Biochemist: The target is SirA, the sporulation inhibitor of replication protein from Sinobaca, or possibly one domain of it: MEDVKMIEEEHLQTADRYLLTELLVNTMEQDRSFFLEKTMKLGHFYQELFDVLILRIKQDLHDIKLSLKQQDIRLARSDEAYPGFIVYDIYCCGRHERLHLLKLNMKKRISELLRYYLLDDTSFFDIYYAFK

The starting binder is an antibody Fv: VH: QVQLQQSGPGLVKPSQTLSLTCAISGDSITSTNVLWNWIRQSPSRGLEWLGRILYQNTWINDYALSVKSRITINPDTSKNQFSLQLNSVTPEDTAVYYCARLYRSFTSQEIIWGQGTLVTVSS VL: DIQMTQSPSSLSASVGDRVTITCRASQTIELNLAWYQQKPGKAPKLLIYAARVLQSGVPSRFSGSGSGTDFTLTISSLQPEDFATYYCQQSYEGYTFGQGTKVEIK

A model of the two together, with the target as the first chain:
Amino acid sequence: MEDVKMIEEEHLQTADRYLLTELLVNTMEQDRSFFLEKTMKLGHFYQELFDVLILRIKQDLHDIKLSLKQQDIRLARSDEAYPGFIVYDIYCCGRHERLHLLKLNMKKRISELLRYYLLDDTSFFDIYYAFK
Amino acid sequence: QVQLQQSGPGLVKPSQTLSLTCAISGDSITSTNVLWNWIRQSPSRGLEWLGRILYQNTWINDYALSVKSRITINPDTSKNQFSLQLNSVTPEDTAVYYCARLYRSFTSQEIIWGQGTLVTVSS
Amino acid sequence: DIQMTQSPSSLSASVGDRVTITCRASQTIELNLAWYQQKPGKAPKLLIYAARVLQSGVPSRFSGSGSGTDFTLTISSLQPEDFATYYCQQSYEGYTFGQGTKVEIK
């Protein structure tokens, strides 16, 4: 019954945290360019603040990458396209799981993660990783 | 007010293991946004980061390449402490060893140092 | 490993002087740069993180600039308590300190 008992929750949480943190960084880097629009009076200053925030998030992303290595977790985004979904393959401990993640749900979750970095609001961890 | 108290022997013979402990008061070793570091300083090598651990859903460690084959840093959650073990020491490992708590958030960074321990590696 | 090279290794200055210390990384570290001050017999004190952000309680005469590979610490008007050794430190991948810059009274 090996298809029933797959990857351990601890490993799945590490993978989930990596995917969300990477998506957050990529989203913020894309959004960063809009601070230079001509209609934004303090755009250069906002871009500087955004850069410091991105830096802090990237520090965690680096640590999460180290955790993936230490736990021997490999992640790959699938070439397969499902409209409205992000598809990932997770490999760990000789096991494999494929995840289809709804993009709208991921957008909600990265917004909640951003509140942690911006406001020191730890509720993200209480909601998604509460079990210790 | 967080304080770090170091303990361990100040004299170690070559080829033996250097072992130090850092006791934490005023904070938890599993606190979010906190990294628990070991750093050493000698006249010949200056400041040298050795490694760190942090708790982020699981324990994460990162070690300097120069010592990676010889170093272990372990948490002890029941005692609220973390330790340094450096195997196979040579006189080049003679230094003042510091444990350090690094807190980081978007709006602030703070570092708190232990008192320092001079460790001499000599026969 | 990312190498951090400071210049100069030492300098002599008078109270009131403008002091500039540079730090160069062997590869881009983006904004992952901190500056520390150390006085004899004491642990290093954090002055600046994220290359440019002044630590709370640090006087405004200290400032940091740069990104990528080239970084600068500036003391706009040197005070008697600023005679110390200054270190840069990268945090992009692992941690690496520069060799230090000793600021001495002239």

How does it sit?

Structural biologist: Every structure and binding outcome here comes from a model, and none is a measurement. Numbering is sequential along each chain.

The Fv lies along a mostly helical surface. In CDR-H2, heavy Arg52 forms a salt bridge with target Asp63, against which heavy Leu54 and Ile60 also pack. In CDR-H3, heavy Arg104 pairs with that same aspartate, while heavy Phe106 rests on target Val52, Leu53 and Leu118. Heavy Asn33 hydrogen-bonds to target Arg56 and Tyr116, and light Glu30 pairs with target Lys58.

Biochemist: What happens with heavy Leu35 to Arg, heavy Asn61 to Ser and light Tyr92 to Ala together?

Structural biologist: Predicted affinity is lower, so the start remains the running best. Heavy Leu35, in CDR-H1, has no lasting target contact. Arginine there forms salt bridges with target Asp60 and Asp63, but heavy Arg104 loses its own to Asp63, perhaps through competition. Heavy Ser61 keeps a backbone hydrogen bond to target Gln70, and light position 92 only grazes target His62 either way. No single swap can be blamed.

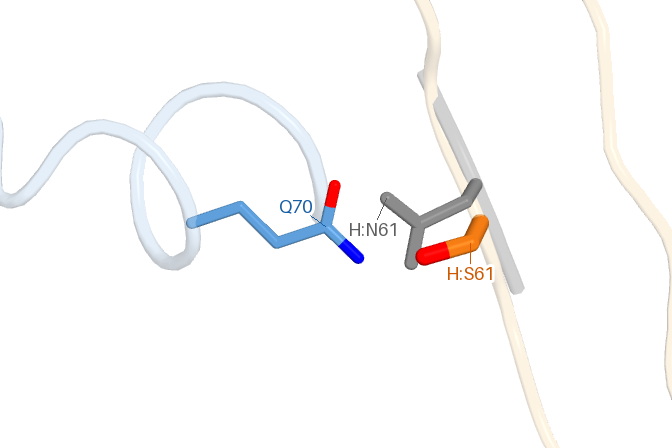
Heavy Asn61 to Ser beside target Gln70, with the old side chain gray, the new one orange and target residues blue. These views use one predicted model apiece and draw its polar contacts as dashes; a bond that most other predictions lack is treated as absent in the text.

Biochemist: And heavy Gln56 to Asn, heavy Ile60 to Lys and light Glu30 to Asp?

Structural biologist: The calculation strongly disfavors that variant. It finds no reliable placement, so the new contacts are unknown. Heavy Gln56 only brushes the target, but heavy Ile60 packs on target Asp63 and Ser67, and light Glu30 reaches target Lys58. Charging a packing position or shortening a salt-bridge partner could each be costly.

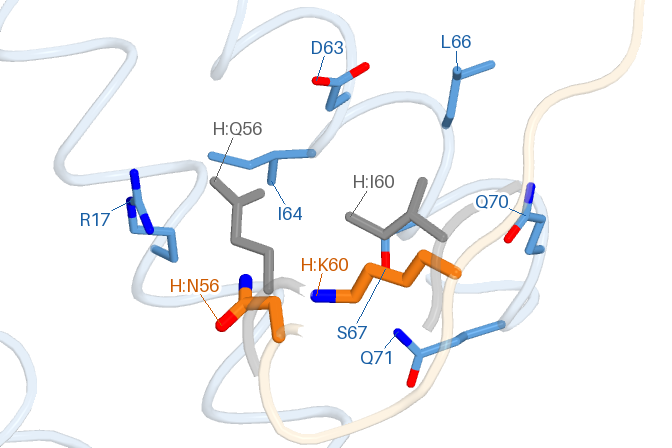
Heavy Gln56 to Asn and Ile60 to Lys, laid onto the earlier design's pose, near target Asp63, Ile64, Leu66 and Ser67.

Biochemist: How about heavy Leu35 to Tyr, heavy Asn61 to Pro and light Ala50 to Ile?

Structural biologist: This set is disfavored by the calculation. Heavy Tyr35 gains packing and a hydrogen bond with target Asp63, light Glu93 settles against target His62, and light position 50 trades a faint touch on target Leu55 for one on Val52. However, heavy Pro61, which lacks an amide hydrogen, packs on target Gln70 without the backbone hydrogen bond. Heavy Arg104 also loses its backbone bond to target Arg56. The losses may outweigh the gains.

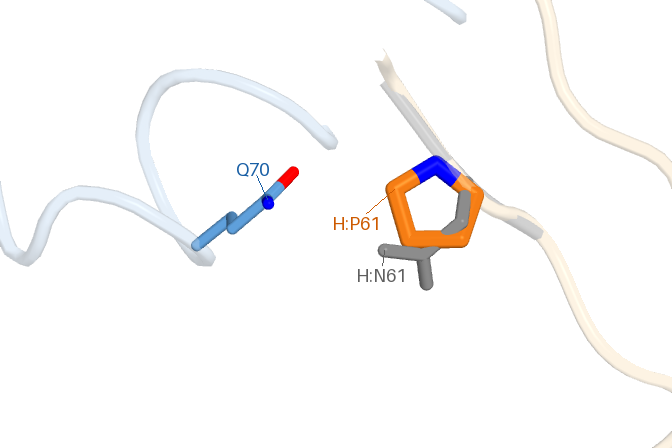
Heavy Asn61 to Pro beside target Gln70.

Biochemist: What does heavy Asn61 to Gln do alone?

Structural biologist: Predicted affinity is about the same. The bond to target Gln70 involves the backbone and survives the longer side chain. The start is still the running best.

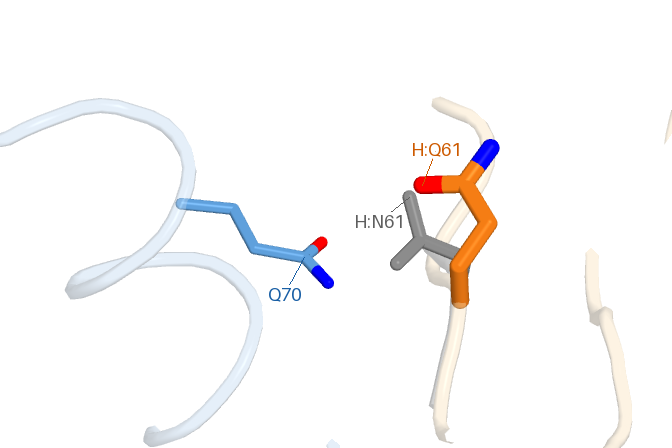
Heavy Asn61 to Gln next to target Gln70.

Biochemist: And heavy Asn61 to Ser by itself?

Structural biologist: The calculation has no real preference, and the swap is not kept. Serine retains the backbone bond and adds a hydrogen bond to target Gln70, to no evident benefit. This suggests that the earlier variant containing it suffered from its other swaps, or from the combination.

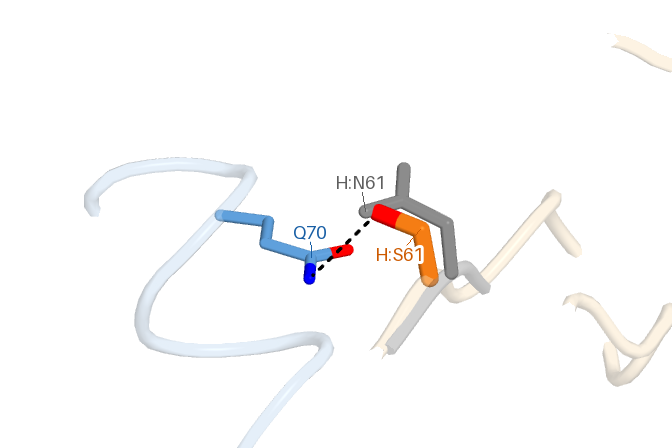
Heavy Asn61 to Ser with target Gln70.

Biochemist: What about heavy Ile60 to Leu?

Structural biologist: That lowers predicted affinity. Isoleucine packs on target Asp63 and Ser67, whereas leucine keeps only Ser67. They are equal in size but branch at different carbons, so shape appears to matter against this helix.

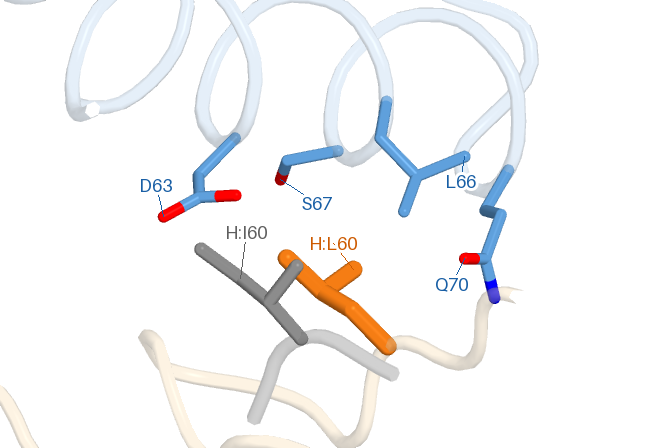
Heavy Ile60 to Leu among target Asp63, Leu66, Ser67 and Gln70.

Biochemist: How does heavy Thr58 to Ser fare?

Structural biologist: It is neither favored nor disfavored. This CDR-H2 position switches its hydrogen bond from target Glu10 to Gln71, and heavy Gln56 gains one to target Asp60. Exposed polar groups also bond well with water, which may be why the reshuffle gains little. The start stays.

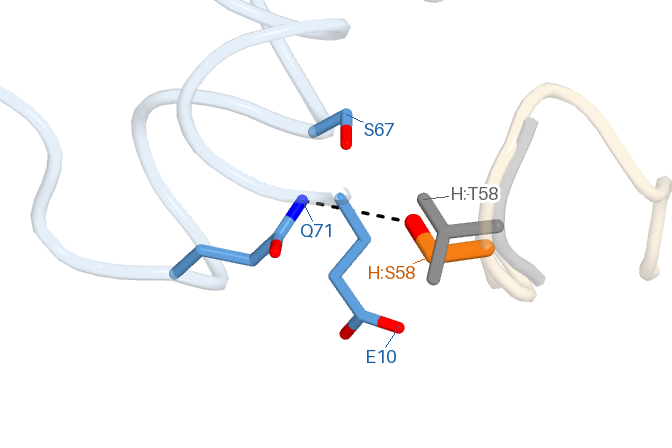
Heavy Thr58 to Ser with target Glu10, Ser67 and Gln71.

Biochemist: What comes of heavy Ser105 to Lys?

Structural biologist: Predicted affinity is higher, and this becomes the running best. The serine, in CDR-H3, hardly reaches target Arg56 and Asp120. Lysine packs against Asp120, a loop residue, and forms a salt bridge with it. Its length and positive charge probably pay off by recruiting an acid the binder had scarcely used.

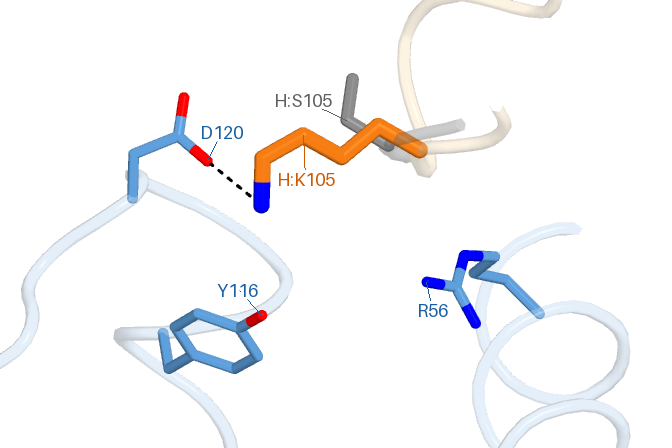
Heavy Ser105 to Lys near target Arg56, Tyr116 and Asp120.

Biochemist: And next door, heavy Arg104 to Lys?

Structural biologist: Predicted affinity is much lower, so arginine stays. Despite lying near the like charge of target Arg56, it packs on Arg56 and Gln59 and bridges to Asp63. Lysine retains the backbone bond and packing with Arg56, but loses both Gln59 and Asp63. Charge alone is evidently insufficient, and arginine's reach and broad, flat guanidinium group likely matter.

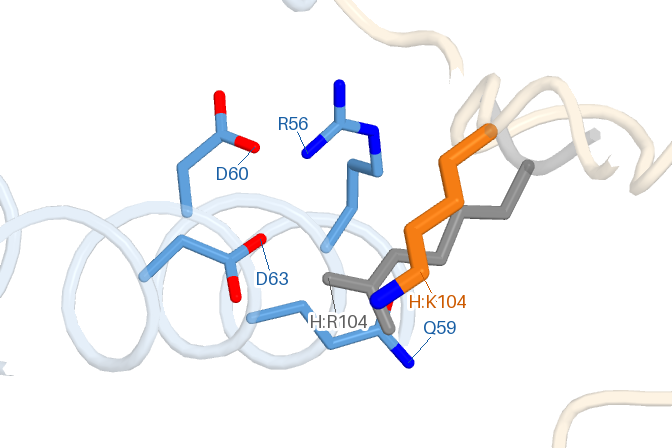
Heavy Arg104 to Lys among target Arg56, Gln59, Asp60 and Asp63.

Biochemist: What about heavy Leu35 to Asp?

Structural biologist: The calculation favors it, and it joins heavy Lys105 in the running best. Neither leucine nor aspartate makes a persistent target contact, so the contacts don't explain the gain. An indirect effect on the binder's loops is conceivable, but that is a guess.

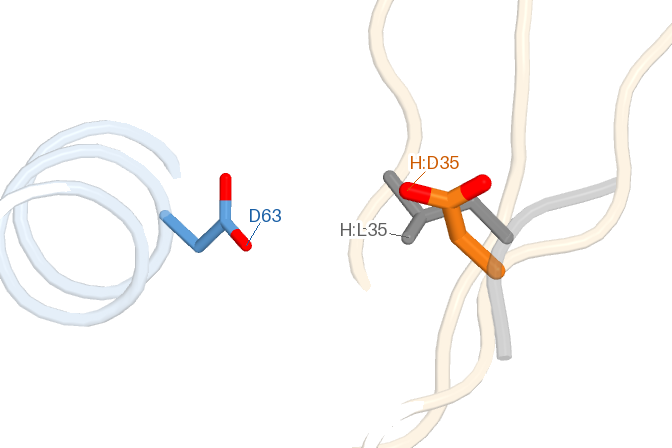
Heavy Leu35 to Asp, shown with target Asp63.

Biochemist: In CDR-L3, what does light Ser91 to Asp do?

Structural biologist: It leaves predicted affinity essentially level and is not carried forward. A glancing contact with target Gln59 becomes a hydrogen bond, which may only repay the cost of taking water away from a carboxylate.

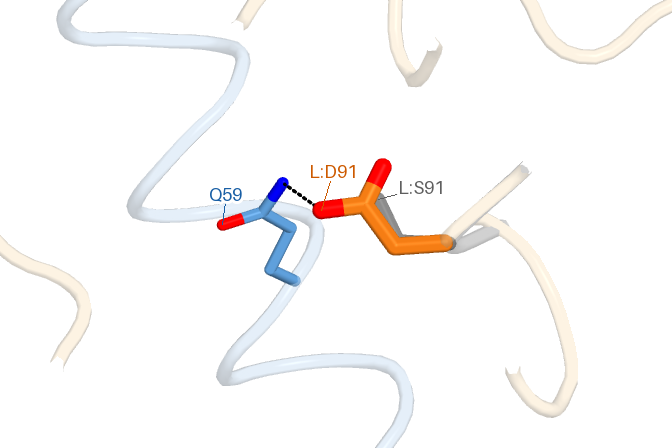
Light Ser91 to Asp beside target Gln59.

Biochemist: And light Glu93 to Trp?

Structural biologist: Again the calculation is indifferent, so the running best is unchanged. Glutamate skims target His62, and tryptophan finds no stable partner. There seems to be little to lose here, and the large ring adds no packing.

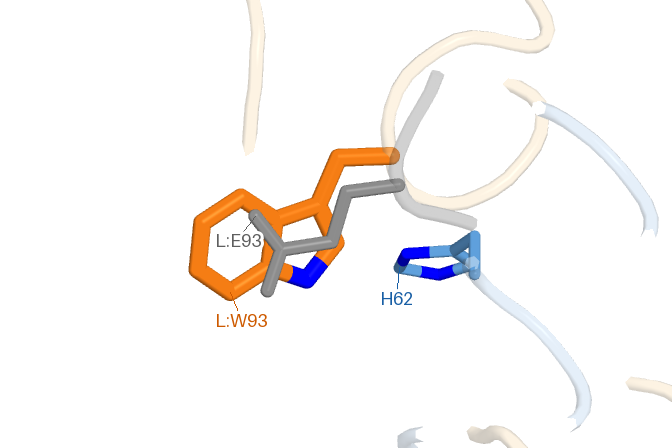
Light Glu93 to Trp near target His62.

Biochemist: How do heavy Gln56 to Gly, Ile60 to Tyr and Glu110 to Phe do together?

Structural biologist: They are heavily disfavored by the calculation, which yields no trustworthy arrangement. In the running best, heavy Gln56 makes only slight contact and heavy Glu110 none that persists, while heavy Ile60 fits against target Asp63, Leu66 and Ser67. Tyrosine may not fit there, given that even leucine is disfavored, though the other swaps could also contribute.

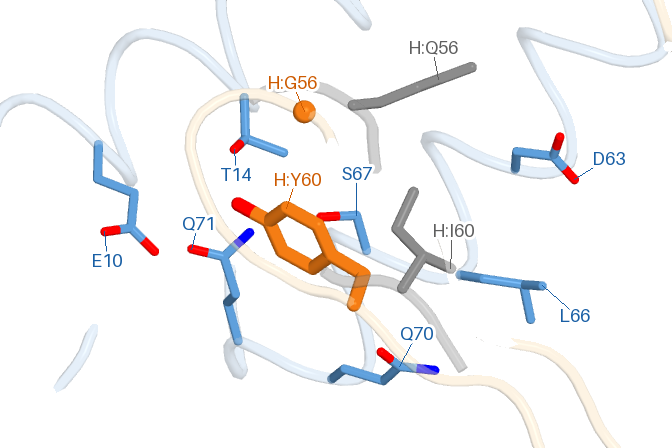
Heavy Ile60 to Tyr and Gln56 to Gly, laid onto the earlier design's pose, near target Asp63, Leu66, Ser67 and Gln70.

Biochemist: And heavy Asn61 to Phe, heavy Thr107 to Leu and light Val53 to Ile?

Structural biologist: Predicted affinity is higher, and all three enter the running best. Heavy Phe61 preserves the backbone bond to target Gln70. Heavy position 107, previously without a regular contact, now just reaches target Leu49 and Val52. Light position 53, in CDR-L2, goes from grazing target Val52 to packing on it. Fuller cover of this hydrophobic patch is a plausible cause, but no swap can take individual credit.

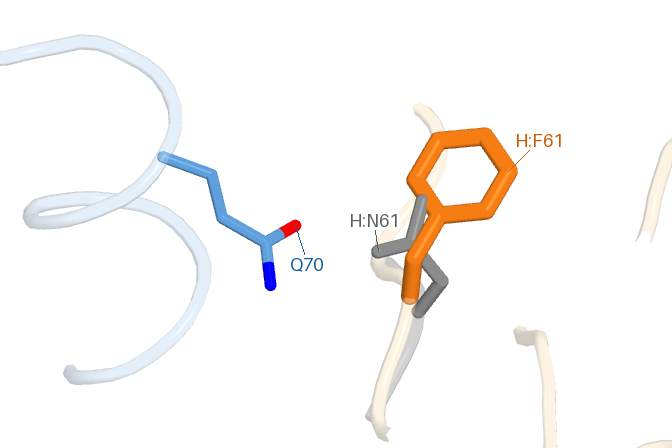
Heavy Asn61 to Phe beside target Gln70.

Biochemist: Which design is best overall?

Structural biologist: That one, carrying heavy Asp35, Phe61, Lys105 and Leu107 with light Ile53. Its predicted affinity is far higher than the start's, and its interface is modelled with confidence.

Its sequence is: VH: QVQLQQSGPGLVKPSQTLSLTCAISGDSITSTNVDWNWIRQSPSRGLEWLGRILYQNTWIFDYALSVKSRITINPDTSKNQFSLQLNSVTPEDTAVYYCARLYRKFLSQEIIWGQGTLVTVSS VL: DIQMTQSPSSLSASVGDRVTITCRASQTIELNLAWYQQKPGKAPKLLIYAARILQSGVPSRFSGSGSGTDFTLTISSLQPEDFATYYCQQSYEGYTFGQGTKVEIK

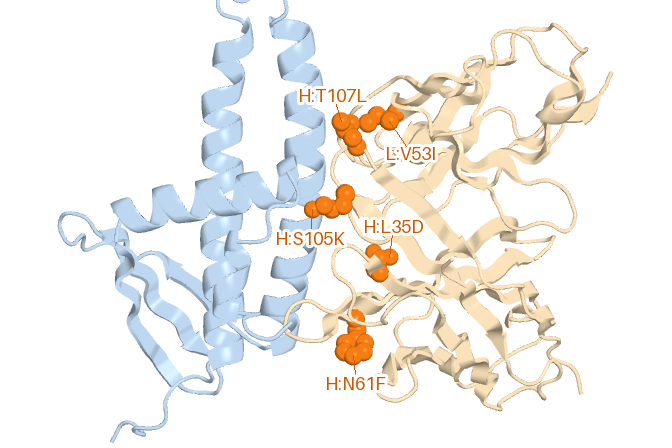
The whole final complex, with the target pale blue, the binder pale orange and side chains that differ from the start as orange spheres.

Biochemist: So what does this target want from a binder?

Structural biologist: The predictions favor a long positive side chain at heavy 105 for target Asp120, and isoleucine at heavy 60 against target Asp63, Leu66 and Ser67. They strongly prefer arginine to lysine at heavy 104, against target Arg56 and Gln59, although its salt bridge to Asp63 is absent from the final model. Aspartate is favored at heavy 35, for unclear reasons.

Hydrophobic side chains appear to suit the patch around target Leu49, Val52, Leu53 and Leu118, which heavy Phe106 covers with help from light Ile53 and marginally heavy Leu107. Heavy Asn33, heavy Arg52 and light Glu30 supply polar contacts at both start and finish, though none is varied alone. Heavy 61 accepts varied side chains that preserve its backbone bond to target Gln70.

The predictions argue against replacing heavy Ile60 or Arg104, even conservatively. More tentatively, they discourage proline at heavy 61 and bulky residues at heavy 35. Extra hydrogen bonds to target Gln59 or Gln70 bring no clear computed gain.